The target is a YkgJ family cysteine cluster protein.

Target sequence: MSEKRIPMFNEPEKEPLWYTQGLSFECTGCGQCCTGAPGYVWISAEEISLLASHLNLSLDQFSEKYLRKVGNRFSLREHPQTFDCVFLKDKKCEVYAFRPKQCRTFPWWPQLLKSRKDWEEAAIRCEGMRSNAPAVPFETIQHQLSIQASL

Starting minibinder sequence: SEEEMKEEAKEIAEEIAEYLKEKLGFKLASSEFEPLDDDENKAWLELEFEDKDGNPVVTAWFYRGKNGKWYLFAYQTEDKTAKEFFEKIKKSAQ

Predicted complex (target, then binder):
Amino acid sequence: MSEKRIPMFNEPEKEPLWYTQGLSFECTGCGQCCTGAPGYVWISAEEISLLASHLNLSLDQFSEKYLRKVGNRFSLREHPQTFDCVFLKDKKCEVYAFRPKQCRTFPWWPQLLKSRKDWEEAAIRCEGMRSNAPAVPFETIQHQLSIQASL
Amino acid sequence: SEEEMKEEAKEIAEEIAEYLKEKLGFKLASSEFEPLDDDENKAWLELEFEDKDGNPVVTAWFYRGKNGKWYLFAYQTEDKTAKEFFEKIKKSAQ
């Protein structure tokens, strides 16, 4: 294949993103982000080690109880009927302080930040997105995005 | 127009899918185009790729700005070759 098959894109213009003024958010621990349709909560080897240590489990015990392998990656298990995260109990995350990066960066995800409409739709289910907390500044939002995805 | 933006998104998806299939054997599992409400020229494109076993391996998000040009907004992958490819896309935009 020729070198011309690599797509060429322009550098983004300096136009303000719709959330440049920041967005209000403060997690209330409502647990809604831990529920829902089947999905993946990706977890790194470092995060696995930290969680296993926190729970006083060997890596083998932790893996058997809480992980599923997906190709070359690991995801947290889900409850088989509800598809809720394995750590969701009584509407709370049992390991909140040790959440994987994916969970810690919620709601700062590309899919939720693409438009105000998507943000507001997610806010229907997430109490923290409906809060009157001071706005999280734009630079903090972009940092959180960069933790989950490469910008 | 929306139809023009949709055709542009299709071309992006096809070129990236062809490259990732040729280099890595990944296949395009979904391509979701959406015009954005706050400007007639703005749009979003999400591409998801799977390996031959159906495991998710690449997600990429593209943004069409008010100027009518497409940018790679973000990508997510653990594959080193796919990462190098998307980093080249980002650098070629400079």

All structures and effects on binding described here are a prediction model's presumably reasonable guesses, and none was measured.

## Variant 1: position 83

Changing K to F at position 83, in the binder's second helix, left computed binding about the same. The lysine had no steady partner, and the phenylalanine only grazed target A149. The binder shifted its pose, trading some contacts for others with no clear benefit. The starting design remained the template, the base for the next change.

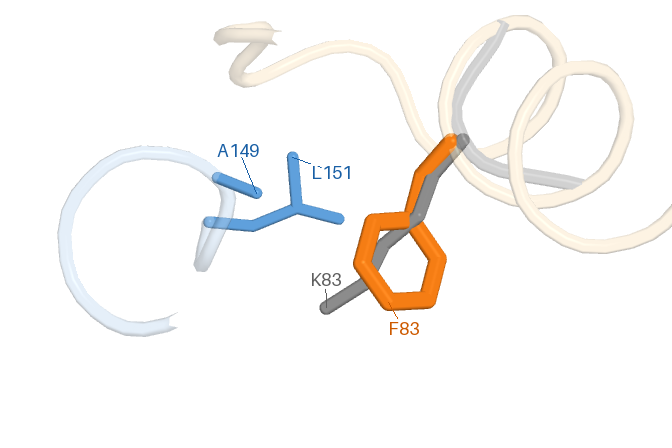
K to F at position 83 near target A149 and L151, with the old binder laid onto the new pose, the old side chain gray, the new one orange and target residues blue. Throughout, dashed lines are the polar contacts of just the one model drawn; the description keeps to bonds found in a majority of the models.

## Variant 2: positions 15 and 75

With E to Y at position 15 and Y to F at position 75, predicted affinity rose. In the first helix, the glutamate had rested against target P7, whereas the tyrosine lay against target I6, a plausible partner for an aromatic ring. In the fourth strand, position 75 lost its hydroxyl but kept its packing and backbone hydrogen bond with target S150. Neither change was tested alone, so neither can take the credit. Both were carried into the new template.

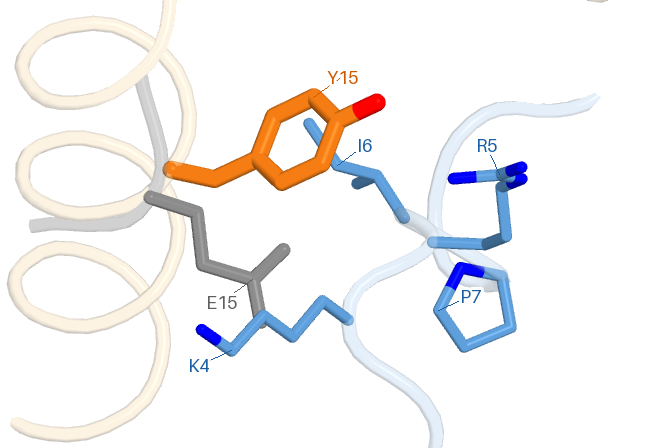
E to Y at position 15, with target K4, R5, I6 and P7.

## Variant 3: positions 44 and 69

Combining W to E at position 44 with K to P at position 69 sent computed binding sharply down. The tryptophan, in the second strand, had covered target P110 and K114. Glutamate formed a salt bridge with K114, but gave up P110 and sat near the like charge of target D118. The pose shifted, and binder E34 lost its own bridge to K114. Meanwhile, the proline gave up the lysine's contact with target N10 and may have strained the fourth strand. Either change could have been responsible, and neither was kept.

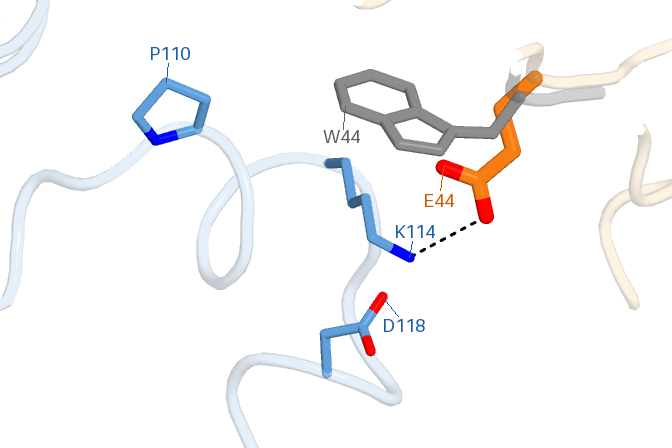
W to E at position 44, beside target P110, K114 and D118.

## Variant 4: positions 73 and 93

F to P at position 73, together with A to L at position 93, was strongly disfavored by the calculation. The fourth-strand phenylalanine had nestled among target L17, P110 and L145, while proline merely brushed target S150 and L151. Near the binder's end, position 93 moved from target N10 to F9. Replacing a well-seated ring with a residue that disrupts strands is a likely explanation, though the leucine may have contributed. The template stayed as it was.

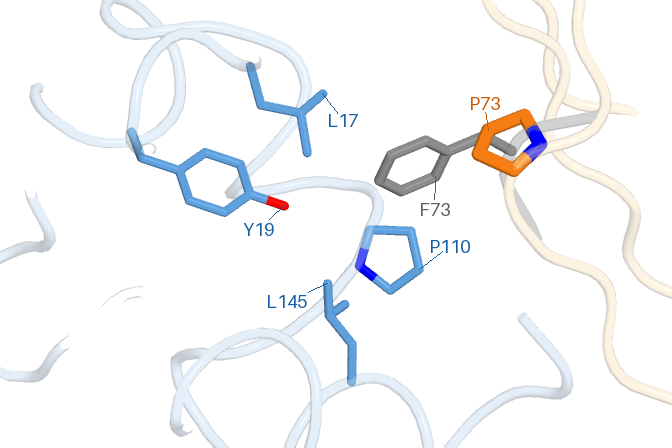
F to P at position 73, with target L17, Y19, P110 and L145.

## Variant 5: positions 38 and 72

After D to F at position 38 and L to R at position 72, predicted affinity hardly moved. The loop aspartate had only skimmed target W18, and phenylalanine found no lasting partner. In the fourth strand, arginine exchanged the leucine's faint contact with target F9 for a hydrogen bond to the backbone of target L151. That bond may have done little more than replace one with water. Both changes were dropped.

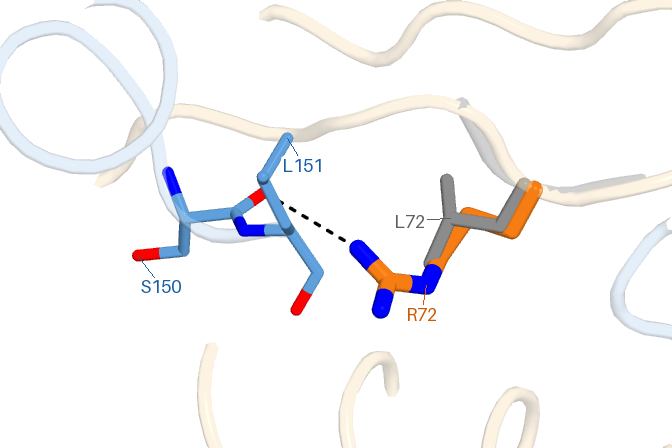
L to R at position 72, near target S150 and L151.

## Variant 6: positions 36 and 46

This variant paired L to F at position 36 with E to L at position 46, and computed binding went down. The loop leucine had leaned on target K114, but the larger ring settled against target S115. Position 46, in the second strand, stayed at the fringe of target Q111. Nearby, binder W44 lost target P110, and binder W61 swapped packing for a hydrogen bond with Q111. The pair may have unsettled both tryptophans, and it was not kept.

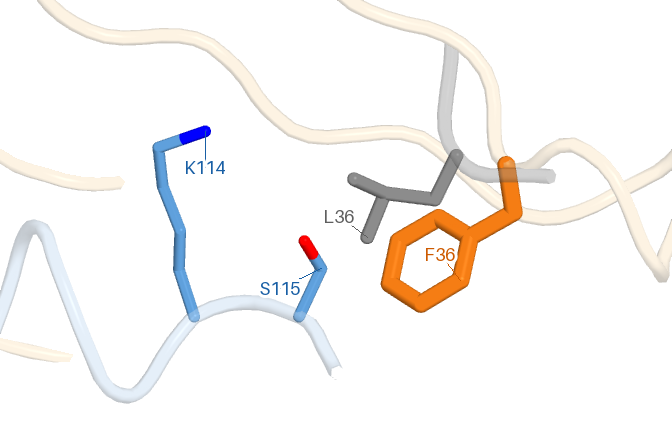
L to F at position 36, with target K114 and S115.

## Variant 7: position 71

Y to R at position 71 was neither favored nor disfavored by the calculation. The fourth-strand tyrosine had lain against target N10, while arginine made only glancing contact with target M8, E11 and L17. The ring's contact therefore seemed dispensable, but the template retained it.

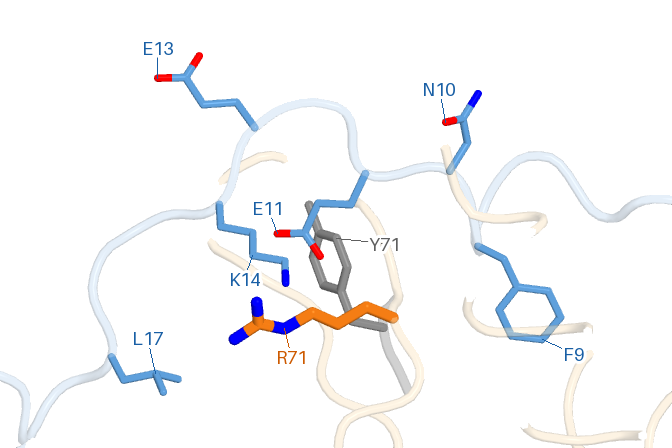
Y to R at position 71, among target F9, N10, E11, E13, K14 and L17.

## Variant 8: position 62

With F to L at position 62, in the third strand, computed binding held steady. Both side chains pressed against target F9, suggesting that this spot could use a nonpolar partner whether or not it was aromatic. The template was unchanged.

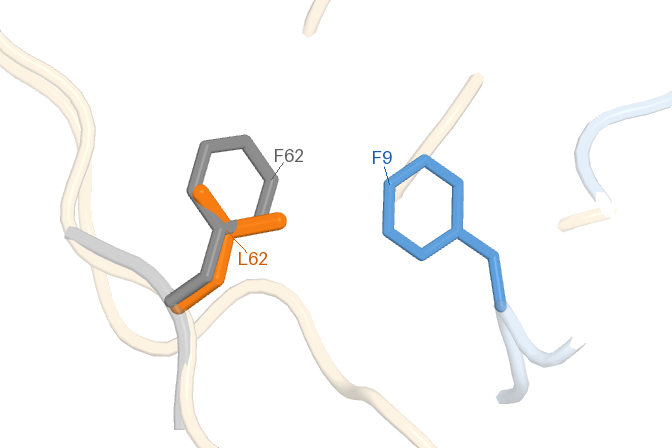
F to L at position 62, next to target F9.

## Variant 9: position 78

Changing E to Q at position 78 made computed binding go up. The loop glutamate had lain along target R73. Glutamine preserved that contact, reached target L151 and hydrogen-bonded to the backbone of target S150. Its amide can donate a hydrogen bond, which a charged carboxylate cannot, and this may explain the preference.

Contacts changed elsewhere too. Binder F73 gained target Y19 and L113, and binder N55 bonded to the backbone of target G71, while binder F75 and Q76 lost their bonds to the backbone of target S150 and Q148. This variant became the template.

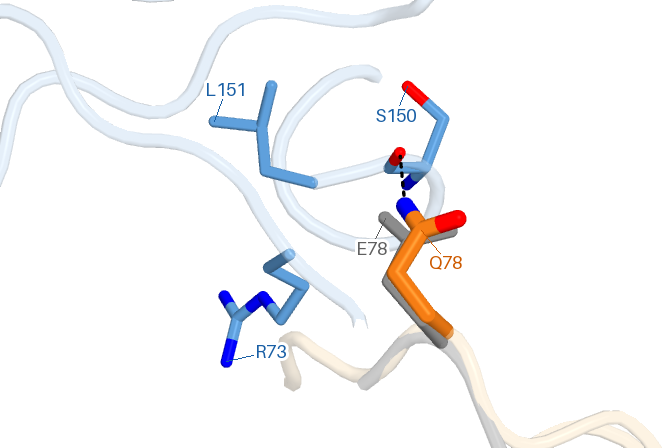
E to Q at position 78, with target R73, S150 and L151.

## Variant 10: positions 88 and 93

K to E at position 88 and A to T at position 93 together left predicted affinity essentially level. Position 88, in the second helix, had no stable contact with the target with either charge. The alanine had sat against target N10, whereas threonine only brushed N10 and E11. Neither change was carried forward.

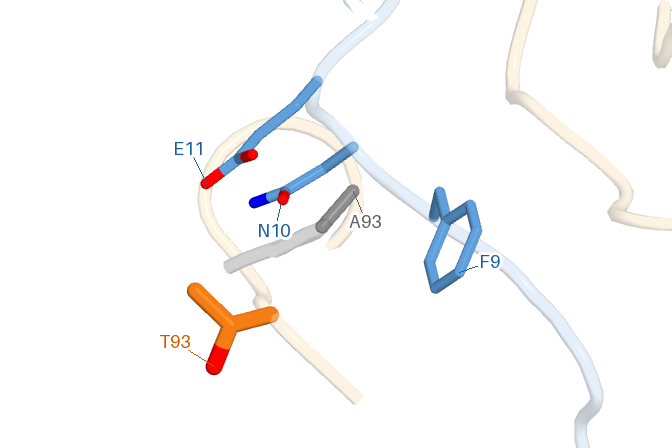
A to T at position 93, near target F9, N10 and E11.

## Variant 11: position 71 on the current template

Y to R at position 71 was tried on the template that now carried Q78, and computed binding showed no real change. Here the tyrosine had spanned target N10, E11 and P12, while arginine lightly touched target F9 and L17. Even this broader ring contact appeared to be worth little. The template stayed the same.

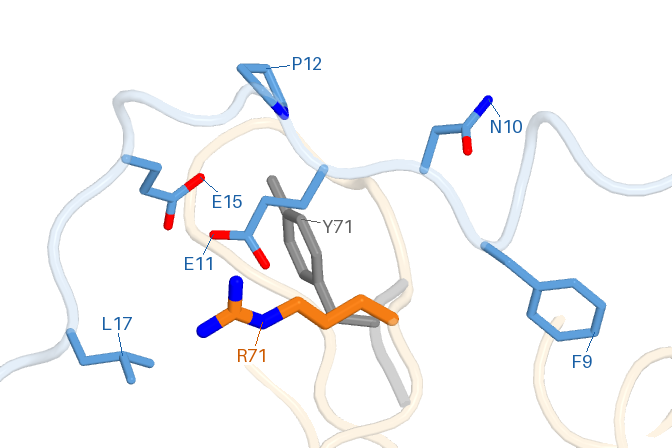
Y to R at position 71, with target F9, N10, E11, P12, E15 and L17.

## Variant 12: position 70

For W to T at position 70, in the fourth strand, the calculation had no clear preference. The tryptophan's backbone had hydrogen-bonded to the backbone of target M8 and N10, whereas threonine simply rested against M8. The contacts do not explain why losing those bonds cost so little. Tryptophan remained in the template.

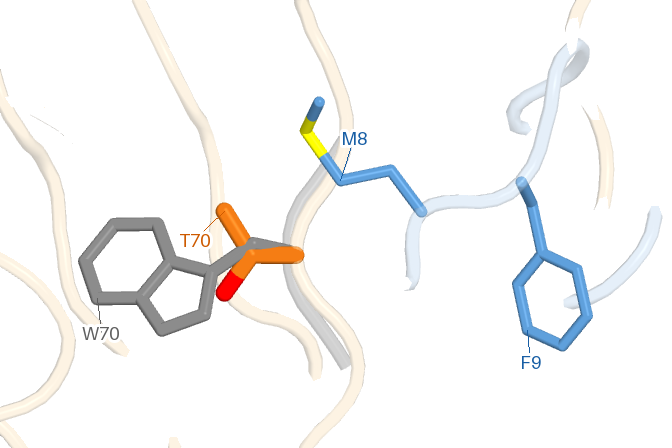
W to T at position 70, beside target M8 and F9.

## Variant 13: position 56

When P was changed to L at position 56, predicted affinity fell. The loop proline had fitted against target Y40, W42 and V70, with a backbone hydrogen bond to target R73. Leucine retained only a faint touch on R73, and binder N55 and Q76 lost hydrogen bonds to target G71 and W42. Proline's compact ring often sits well against aromatic side chains, and its rigidity probably helped shape the loop. The template kept it.

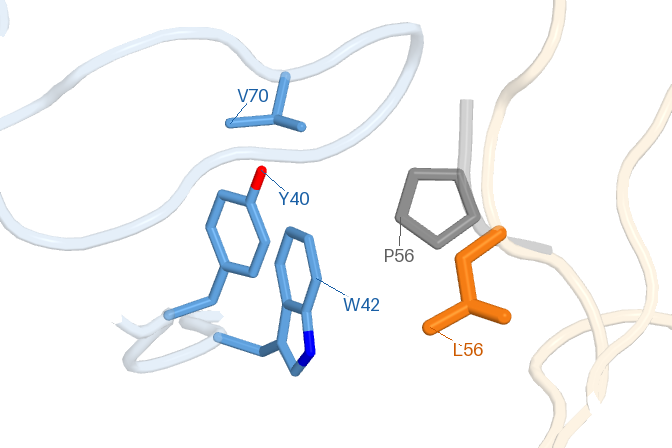
P to L at position 56, with target Y40, W42 and V70.

## Variant 14: positions 71 and 93

Bringing together Y to R at position 71 and A to T at position 93 left computed binding about where it was. Arginine gave up the tyrosine's contacts for packing against target E13 and L17, a salt bridge with E13 and a hydrogen bond to the backbone of target E15. Position 93 moved from target N10 to F9 and formed a backbone bond with E13. The cost of pulling polar groups out of water may have offset these gains. The pair was not adopted.

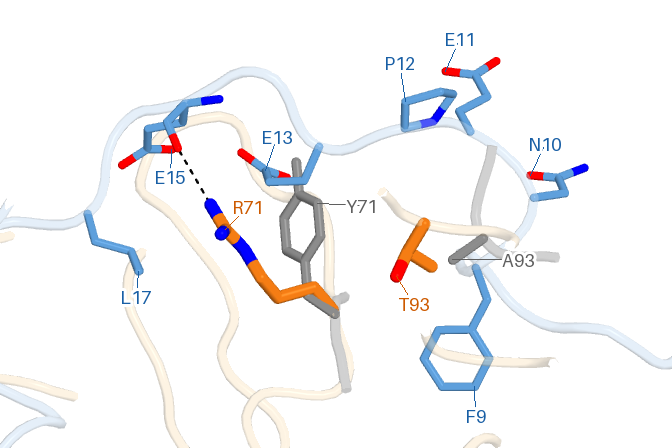
Y to R at position 71 and A to T at position 93, with target F9 through E13, E15 and L17.

## Variant 15: positions 42 and 78

With K to Q at position 42 and Q to E at position 78, predicted affinity fell steeply. Loop position 42 lost only a marginal contact with target W18. Glutamate at 78 formed a salt bridge with target R73 but let go of target S150 and L151. The pose shifted, and binder L36, Y63 and F73 lost contact with target K114, L17 and Y19, respectively. The direction agreed with variant 9, although the change at 42 may have added to the drop. Both changes were discarded.

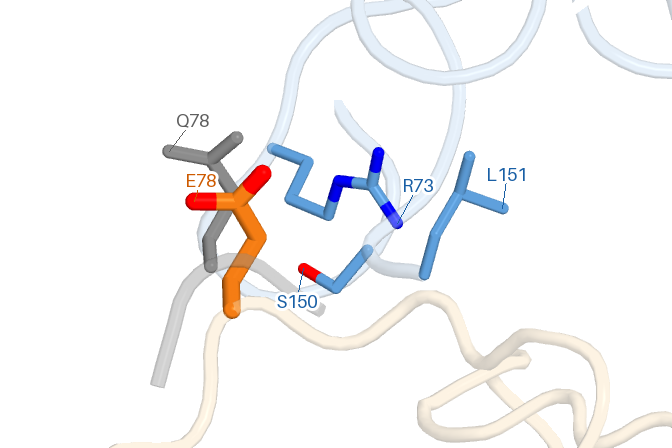
Q to E at position 78, near target R73, S150 and L151.

## What this target wants

The best design overall was variant 9, carrying E to Y at position 15, Y to F at position 75 and E to Q at position 78. The calculation strongly favored it over the start, and its interface was predicted with confidence.

Final sequence: SEEEMKEEAKEIAEYIAEYLKEKLGFKLASSEFEPLDDDENKAWLELEFEDKDGNPVVTAWFYRGKNGKWYLFAFQTQDKTAKEFFEKIKKSAQ

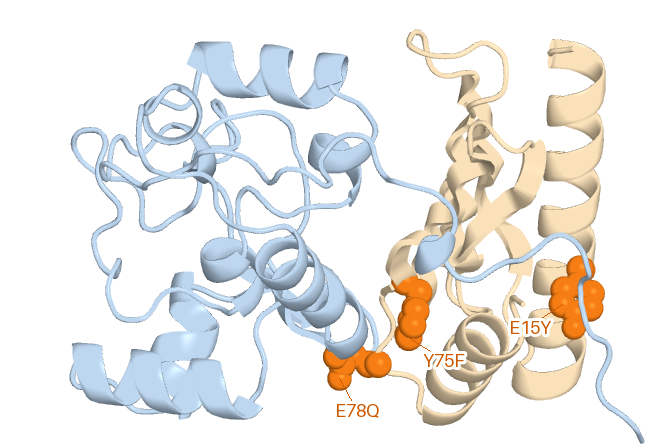
The final complex, with the target pale blue, the binder pale orange and side chains that differ from the start as orange spheres.

The predictions favor a binder that covers the target's nonpolar patches. Keep aromatic rings at binder positions 44, 61 and 73 around target P110, and proline at 56 against target Y40 and W42. At 78, the clearest preference is neutral glutamate's amide counterpart, glutamine, even beside the positive target R73. Tyrosine at 15 and phenylalanine at 75 are favored as a pair. Position 62 accepts phenylalanine or leucine against target F9, while 70 and 71 tolerate threonine and arginine, respectively, without gain.

The predictions argue against leucine at 56 and glutamate at 78. Less certainly, because the changes came in pairs, they warn against glutamate at 44, prolines in the fourth strand, and phenylalanine at 36 combined with leucine at 46. A new salt bridge alone is no sign that computed binding will go up.